The binder covered a mostly helical face of its target, a tetracycline repressor-like C-terminal domain-containing protein from Enterobacteriaceae. Aliphatic and aromatic side chains lined this surface, with polar and charged ones among and around them. The 63-residue minibinder laid its long first helix across the face, and its second helix met one end.

Target sequence: MKSRPWEAALENYLSAVAQCFTDKSTPSGCFIICTSSVLAASSEDIAATIKARHAVQEQTLVRFLEIRQQKGEIPAERNIRCLAKYLCCIIQGMSVSARENASYEELMQIVKTTVMLMPQLKKI

Starting binder sequence: GPELEDELMRFLRESKELMKVLAEIAKRFANKSSADIQAAIAYFEENHSYEPAKALIDEIAAQ

Predicted complex (target, then binder):
């Protein structure tokens, strides 16, 4: 059977996020999509910038899910803002795990679990 | 569609670039003003790239 295009796109995005969080070319404490708490503590300007990036990530995911809802792939009554927040929580958990030395393979298990559960998550 | 998928990936790439800028600021700007920090961040927002922002950080840090 054909995979649904939006689940594939979501998996691709989450896989790239997992790669980003385990990429050793980025300075330590620079897990951008999470709360880089070390960097945020160094300056109020840095903290505000990180907070703004988290808000844009969530808003972009909301827009992504809205399009899928408009296409009938997600039920019209589903609260997609809550689903976007859920996905943001998964991403932040991945970043915390990476800071605690989770490997790319370990993060990918989280990604695959998230994608496998998507049919159930969009019903809630 | 494909445009919004590209937007997510572009946002991720830009976020990685921004994180390098923030790490440089944290490393190099221990005693610099909020205005200097904001200038470096704003320059990144305008250019969407690490290298121009890094060059400005180097210039400010040399002052």
């Amino acid at each position: 059977m054909k995979s649904r295009p939006w689940e594939a796109a979501l998996e691709n995005y989450l896989s790239a996020v997992a790669q980003c969080f385990t990429d050793k070319s980025t300075p330590s404490g620079c897990f951008i999509i999470c709360t880089s708490s070390v960097l945020a503590a160094s300056s109020e300007d840095i903290a505000a910038t990180i907070k703004a990036r988290h808000a844009v990530q969530e808003q972009t995911l909301v827009r992504f899910l809205e399009i899928r809802q408009q296409k009938g792939e997600i039920p019209a009554e589903r609260n997609i803002r809550c689903l976007a927040k859920y996905l943001c929580c998964i991403i932040q958990g991945m970043s915390v795990s990476a800071r605690e030395n989770a490997s790319y393979e370990e993060l990918m298990q989280i990604v695959k679990t998230t994608v496998m559960l998507m049919p159930q998550l969009k019903k809630i | 569609g494909p445009e919004l998928e590209d937007e997510l990936m572009r946002f991720l790439r830009e976020s990685k670039e921004l994180m390098k800028v923030l790490a440089e600021i944290a490393k190099r700007f221990a005693n610099k003003s909020s205005a200097d920090i904001q200038a470096a961040i704003a320059y990144f927002e305008e250019n969407h790239s690490y290298e121009p922002a890094k060059a400005l950080i180097d210039e400010i840090a040399a002052q």

Every structure and outcome here came from computer prediction, and none was measured in an assay. Each step made one or two replacements in the parent, meaning the best design up to that point, and was compared with it.

The first step was K27A, at a lysine in the binder's first helix that had no steady contact with the target. K27A was expected to leave affinity about intact, and the parent was kept. Alanine made no steady contact either. Elsewhere, binder Glu5 gained a hydrogen bond to target Asn12 and binder Met19 met target Phe31, without evident benefit.

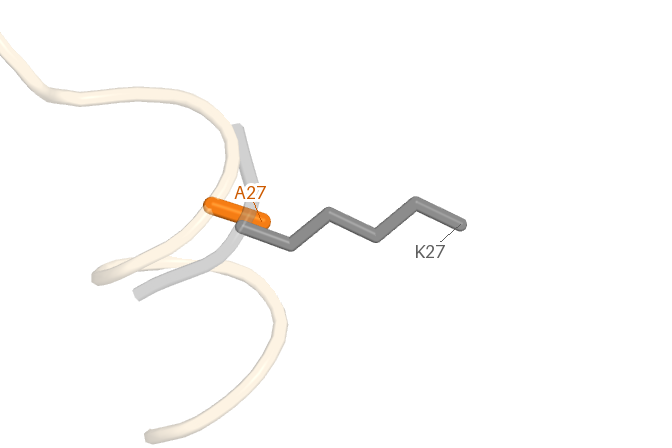
K27A, with no target residue near enough to draw; close-ups show the old side chain in gray, the new one in orange and target residues in blue. The close-ups each come from a single predicted structure, whose polar contacts are dashed; a bond that most other predictions lack is treated as absent in the text.

L8Y replaced a first-helix leucine that nestled against the target's Tyr13, Thr60, Leu61 and Phe64. The variant's predicted grip was far looser than before, and it was dropped. The binder could no longer be placed with confidence. This largely nonpolar pocket probably had too little room for a rigid ring tipped with a hydroxyl.

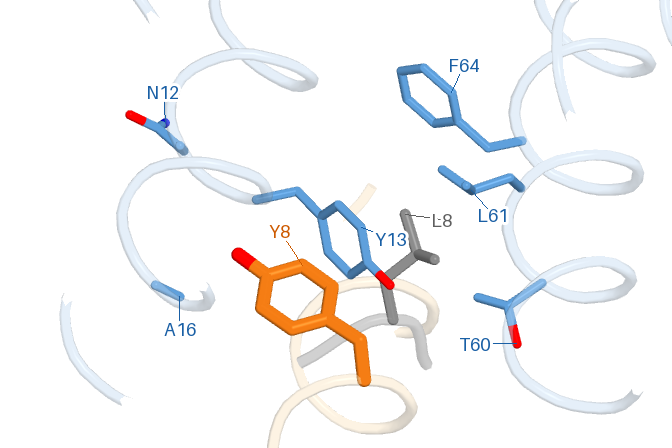
L8Y among target residues Asn12, Tyr13, Ala16, Thr60, Leu61 and Phe64.

One turn along the helix, L12K changed a leucine resting on the target's Ala16, Val17 and Cys20. It made predicted binding much weaker and was discarded. No reliable bound arrangement emerged. Lysine would have had to shed water from its charged tip against a patch offering no countercharge, a likely reason for the loss.

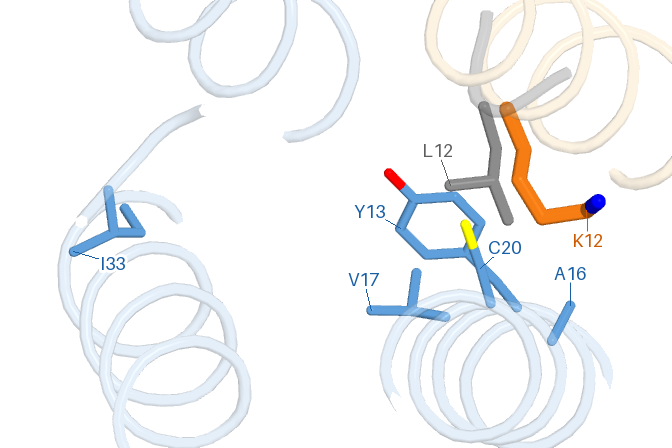
L12K beside target residues Tyr13, Ala16, Val17, Cys20 and Ile33.

L22I altered a leucine farther down the same helix, which lay against the target's Ile46, Thr49 and Ile50. Upon L22I, the complex was predicted to form far less readily, so leucine stayed. The binder's position became uncertain. Isoleucine is as large and as greasy as leucine but branches nearer the backbone, which suggested that shape mattered here.

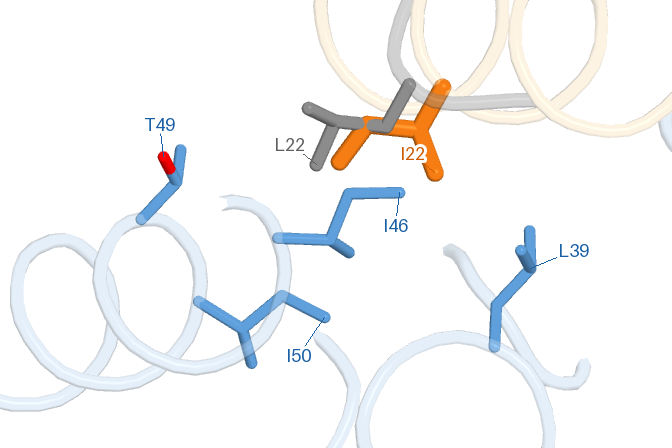
L22I with target residues Leu39, Ile46, Thr49 and Ile50.

The next step paired L8V with F11Y. Leu8 sat in its pocket by the target's Tyr13 and Phe64, while Phe11 lay on the target's Arg53, Val56 and Gln57, with a backbone hydrogen bond to Arg53. The pair was expected to lower affinity sharply and was rejected. There was no trustworthy structure to inspect. Valine may have underfilled the pocket, or tyrosine's hydroxyl may have fitted poorly, but the effects could not be separated.

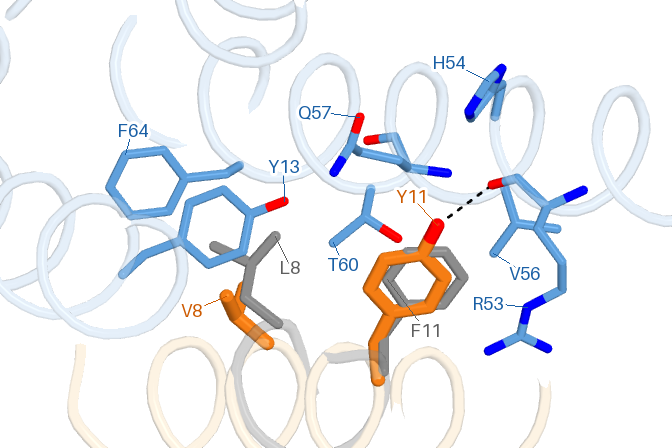
L8V and F11Y near target residues Tyr13, Arg53, Val56, Gln57, Thr60 and Phe64.

Y43K changed a tyrosine in the binder's second helix that had no lasting contact with the target. The variant's modelled grip was tighter than before, and it became the parent. Lys43 also stayed clear of the target, though binder Met19 now leaned on target Phe31. That contact had appeared with K27A too, without any gain, so the contacts did not explain the improvement.

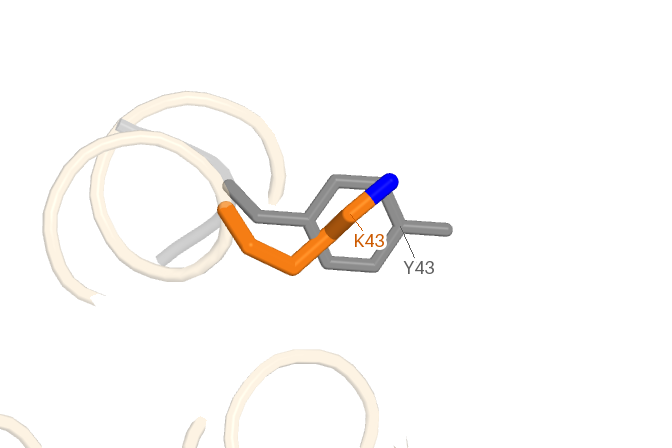
Y43K, with no target residue close enough to be shown.

A23L enlarged a first-helix alanine that only grazed the target's Ser28 and Leu39. It made computed binding weaker and was not kept. Leucine merely brushed Leu39, while binder Glu14 lost its salt bridge to target Arg53 and binder Ile25 came away from target Ile46. The extra bulk may have nudged the helix out of its seat.

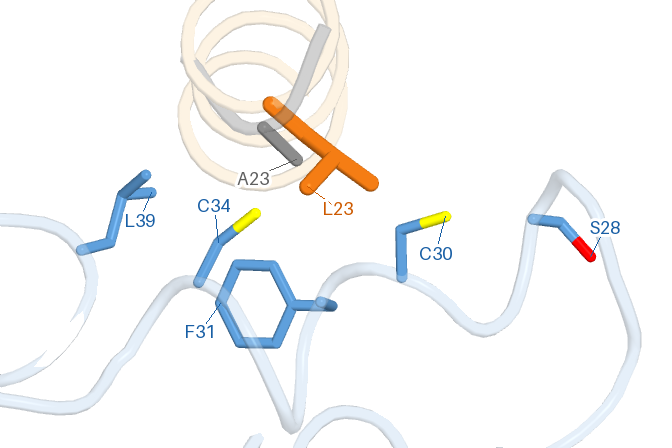
A23L near target residues Ser28, Cys30, Phe31, Cys34 and Leu39.

E7Q removed the charge from a first-helix glutamate that lay against the target's Thr60 and formed a salt bridge with its Arg63. Upon E7Q, the complex was predicted to form about as readily, and the parent stood. Glutamine made only glancing contact with Arg63. The bridge was apparently worth little, as is common where water competes for both charges.

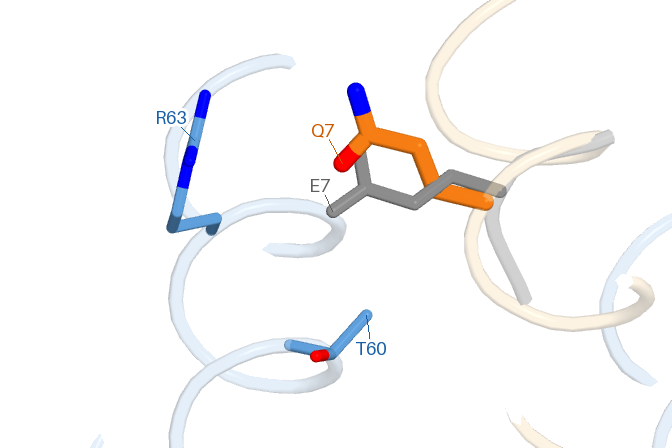
E7Q beside target residues Thr60 and Arg63.

E5K and Y50R came together. Glu5, early in the first helix, touched the target's Ala9, whereas Tyr50, in the third helix, had no steady target contact. The two were expected to lower affinity greatly, and neither was retained. No dependable binding geometry was found. The added positive charge may have suited this arginine-bearing surface poorly, or losing Tyr50 may have unsettled the binder's fold.

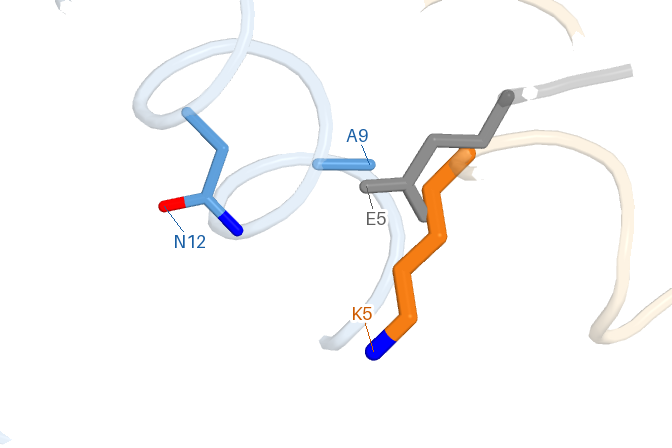
E5K beside target residues Ala9 and Asn12.

Another pair, E5Q and L22E, changed the glutamate next to the target's Ala9 and the leucine on its Ile46, Thr49 and Ile50. The variant's predicted grip was much looser, and it was set aside. The model could not settle the binder on the target. A carboxylate pressed against isoleucines was the more plausible cause, although E5Q was not tested alone.

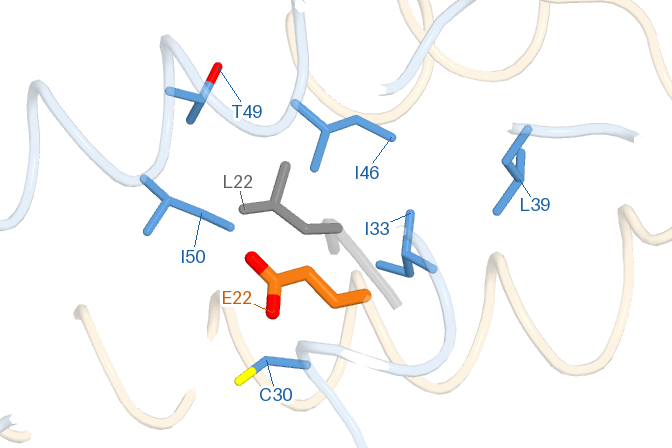
L22E among target residues Cys30, Ile33, Leu39, Ile46, Thr49 and Ile50.

L4E was combined with D36E. Leu4, near the start of the first helix, rested on the target's Arg63, Phe64 and Ile67, while Asp36, in the second helix, had no regular partner on the target. Together they made predicted binding stronger, and both joined Y43K in the new parent.

Glu4 kept the contacts with Phe64 and Ile67 and added salt bridges to the target's Arg68 and Lys71, while Glu36 remained out of contact. Binder Pro2 also reached target Ser3, and binder Glu5 formed a salt bridge with target Arg4. Glutamate plausibly suited this spot, with its methylenes on the nonpolar residues and its charge by the basic ones, but neither replacement could be credited alone.

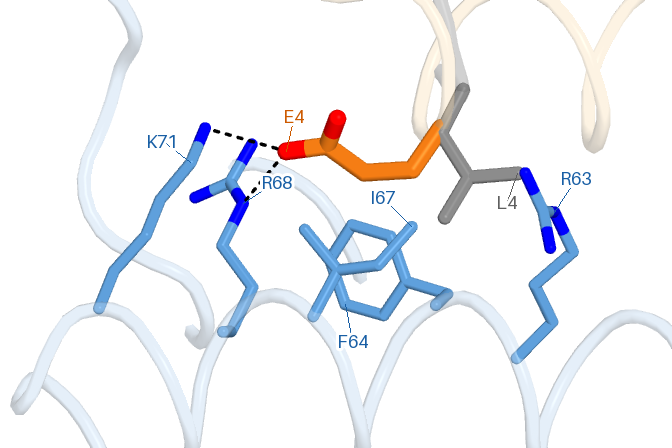
L4E with target residues Arg63, Phe64, Ile67, Arg68 and Lys71.

L22N returned to the leucine that lay on the target's Ile46, Thr49 and Ile50. Upon L22N, the complex was predicted to form much less readily, and the parent was unchanged. The binder again lacked a credible placement. Asparagine branches where leucine does but is shorter and polar. Taken with L22I, this suggested that the site needed both leucine's shape and its nonpolar character.

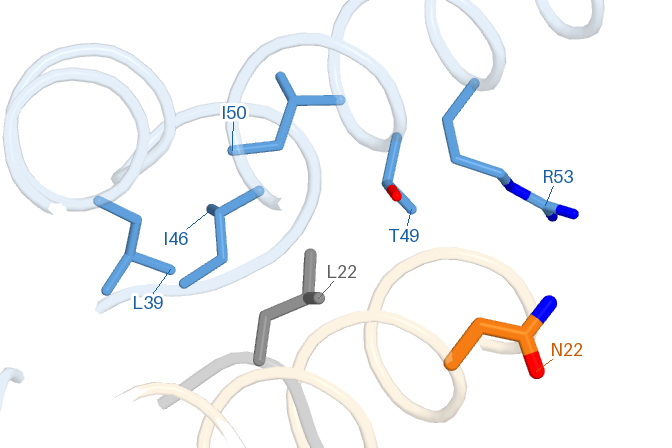
L22N, laid onto the earlier design's pose, with target residues Leu39, Ile46, Thr49, Ile50 and Arg53.

A23I revisited the alanine that, in this parent, just brushed the target's Leu39. The replacement was expected to lower affinity, and alanine was retained. Isoleucine did pack against the target's Ser28 and Phe31, but new contacts did not amount to a better fit. As with leucine, a bulky side chain probably crowded this position.

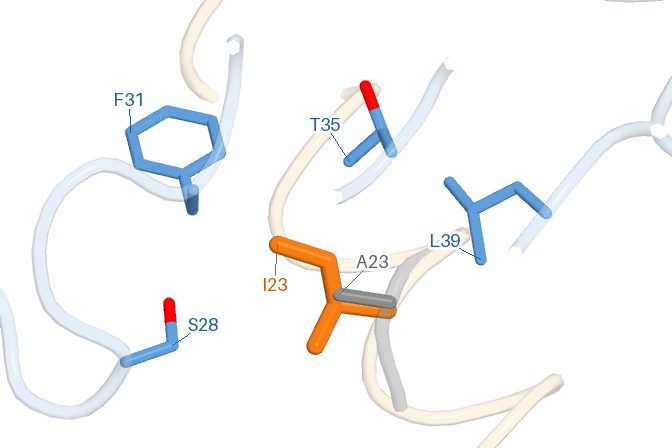
A23I near target residues Ser28, Phe31, Thr35 and Leu39.

A turn farther on, A26Y replaced an alanine in light contact with the target's Leu39, Ser42 and Ile46. The variant's computed grip was far looser than before, and it went no further. Tyrosine pressed on Leu39 alone. Alanine's faint contacts may have marked a close approach between the proteins, with no space for a ring.

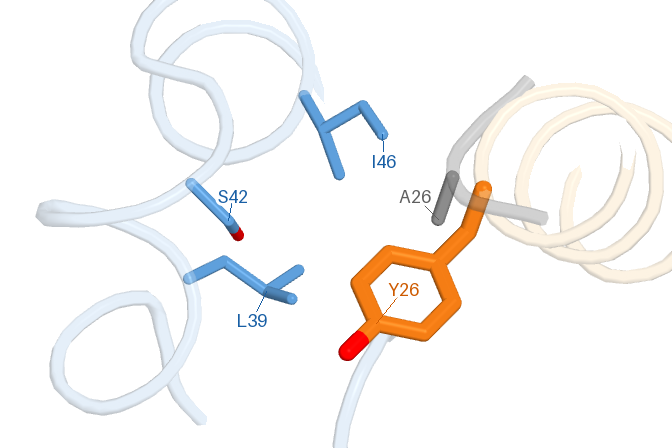
A26Y beside target residues Leu39, Ser42 and Ile46.

E4K reversed the charge of the glutamate that lay on the target's Phe64 and Ile67 and paired with its Arg68 and Lys71. It made predicted binding essentially no different, so Glu4 stayed. Lysine held only Ile67, and binder Pro2 lost touch with target Ser3. Giving up the salt bridges at so little cost cast doubt on them as the source of the earlier gain. This position seemed to accept a long side chain of either charge.

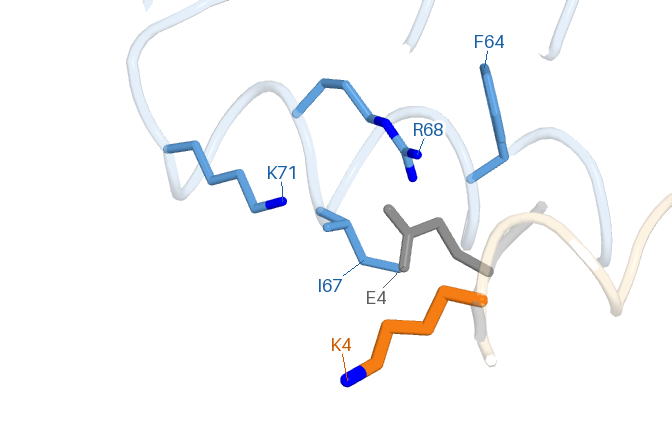
E4K with target residues Phe64, Ile67, Arg68 and Lys71.

F29L changed a phenylalanine in the loop after the binder's first helix, where it had no consistent target contact. Upon F29L, the complex was predicted to form more readily, and this variant became the parent. Leucine made no steady contact either, so the interface offered no explanation. An effect on how the binder's own helices sat together was possible but unproven.

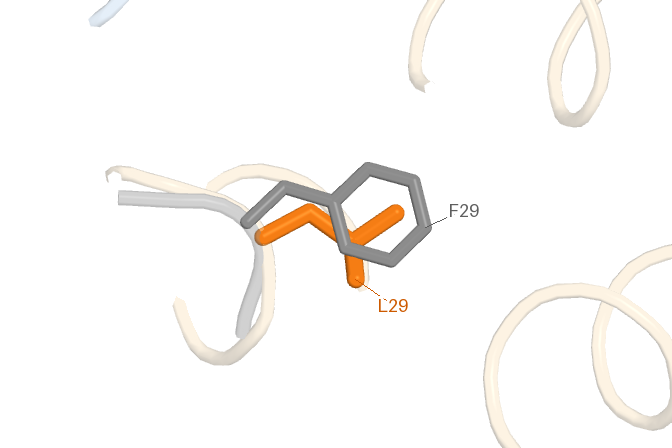
F29L, with no target residue within drawing distance.

E14Q and S15D altered neighbors in the middle of the first helix. In this parent Glu14 only skimmed the target's Arg53, while Ser15 was hydrogen-bonded to it. The pair was expected to lower affinity and was not adopted. Gln14 had no steady contact, Asp15 packed and formed a salt bridge with Arg53, and binder Met19 also reached that arginine. The new bridge apparently failed to offset other costs, perhaps including the lost charge at position 14.

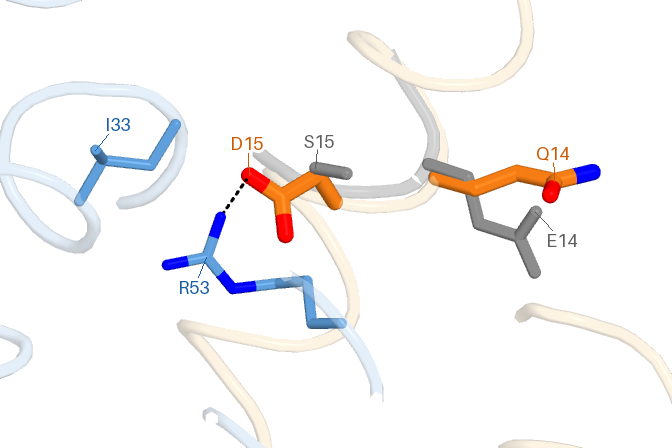
E14Q and S15D near target residues Ile33 and Arg53.

E14Q was then made alone, at the same glutamate lightly touching the target's Arg53. The variant's predicted grip was looser than before, and the parent was kept. Glutamine still grazed Arg53, while binder Glu4 lost its salt bridge to target Lys71. Glutamate may have attracted the arginine even without close contact. Since E14Q was enough to cause a decline, the preceding result could not be blamed on S15D.

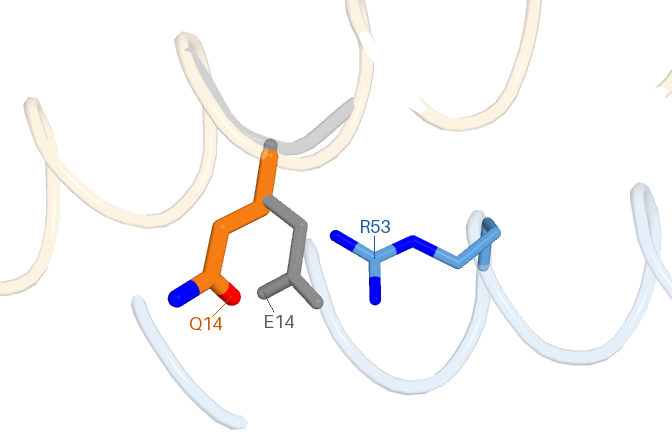
E14Q beside target residue Arg53.

K16L replaced a first-helix lysine that lay against the target's Cys20. It made modelled binding much weaker and was rejected. Leucine kept Cys20 and added the target's Phe31, while binder Glu5 lost a salt bridge to target Arg68 and gained a hydrogen bond to target Asn12. These contacts did not explain so large a drop. Lysine's charge may have mattered near the target's Asp23, its salt-bridge partner in the starting design, although that bridge was not steady in the parent.

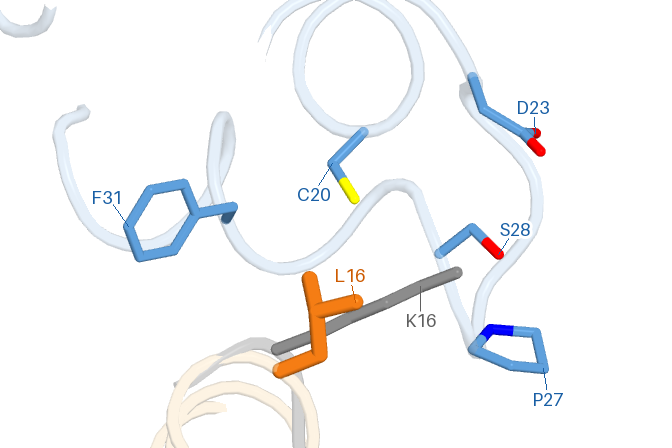
K16L among target residues Cys20, Asp23, Pro27, Ser28 and Phe31.

The best design overall carried L4E, F29L, D36E and Y43K. It had a confidently modelled interface and was predicted to bind far better than the starting design.

Final binder sequence: GPEEEDELMRFLRESKELMKVLAEIAKRLANKSSAEIQAAIAKFEENHSYEPAKALIDEIAAQ

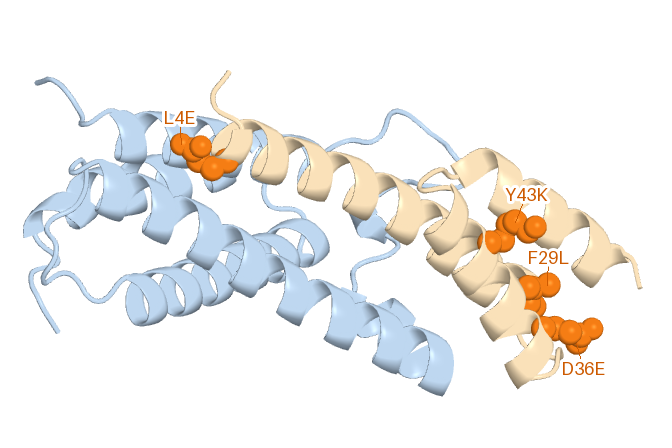
The whole final complex, with the target in pale blue, the binder in pale orange and the side chains that differ from the start as orange spheres.

Against this target, the predictions favored a row of well-fitted nonpolar side chains along the binder's first helix. Leu8 filled the pocket by the target's Tyr13, Leu61 and Phe64, Leu12 covered its Ala16, Val17 and Cys20, and Leu22 sat on its Ile46, Thr49 and Ile50. Every variant that altered one of these leucines fared far worse, so the things to avoid were a ring at 8, a charge at 12, and polarity or even different branching at 22. Binder Phe11 and Leu18 flanked the target's Arg53, and binder Ser34 and Gln38 hydrogen-bonded to its Asp45, but their individual worth was not tested.

Around that row, the predictions favored small residues at binder positions 23 and 26, glutamate at 14 near the target's Arg53, and lysine over leucine at 16. They were more relaxed at position 4, which took either charge, and at position 7, which could give up its salt bridge. They also favored Leu29 and Lys43, away from the interface, for reasons the contacts did not reveal. Preserving the leucines' fit and avoiding added bulk beside them counted for more in these models than collecting extra contacts.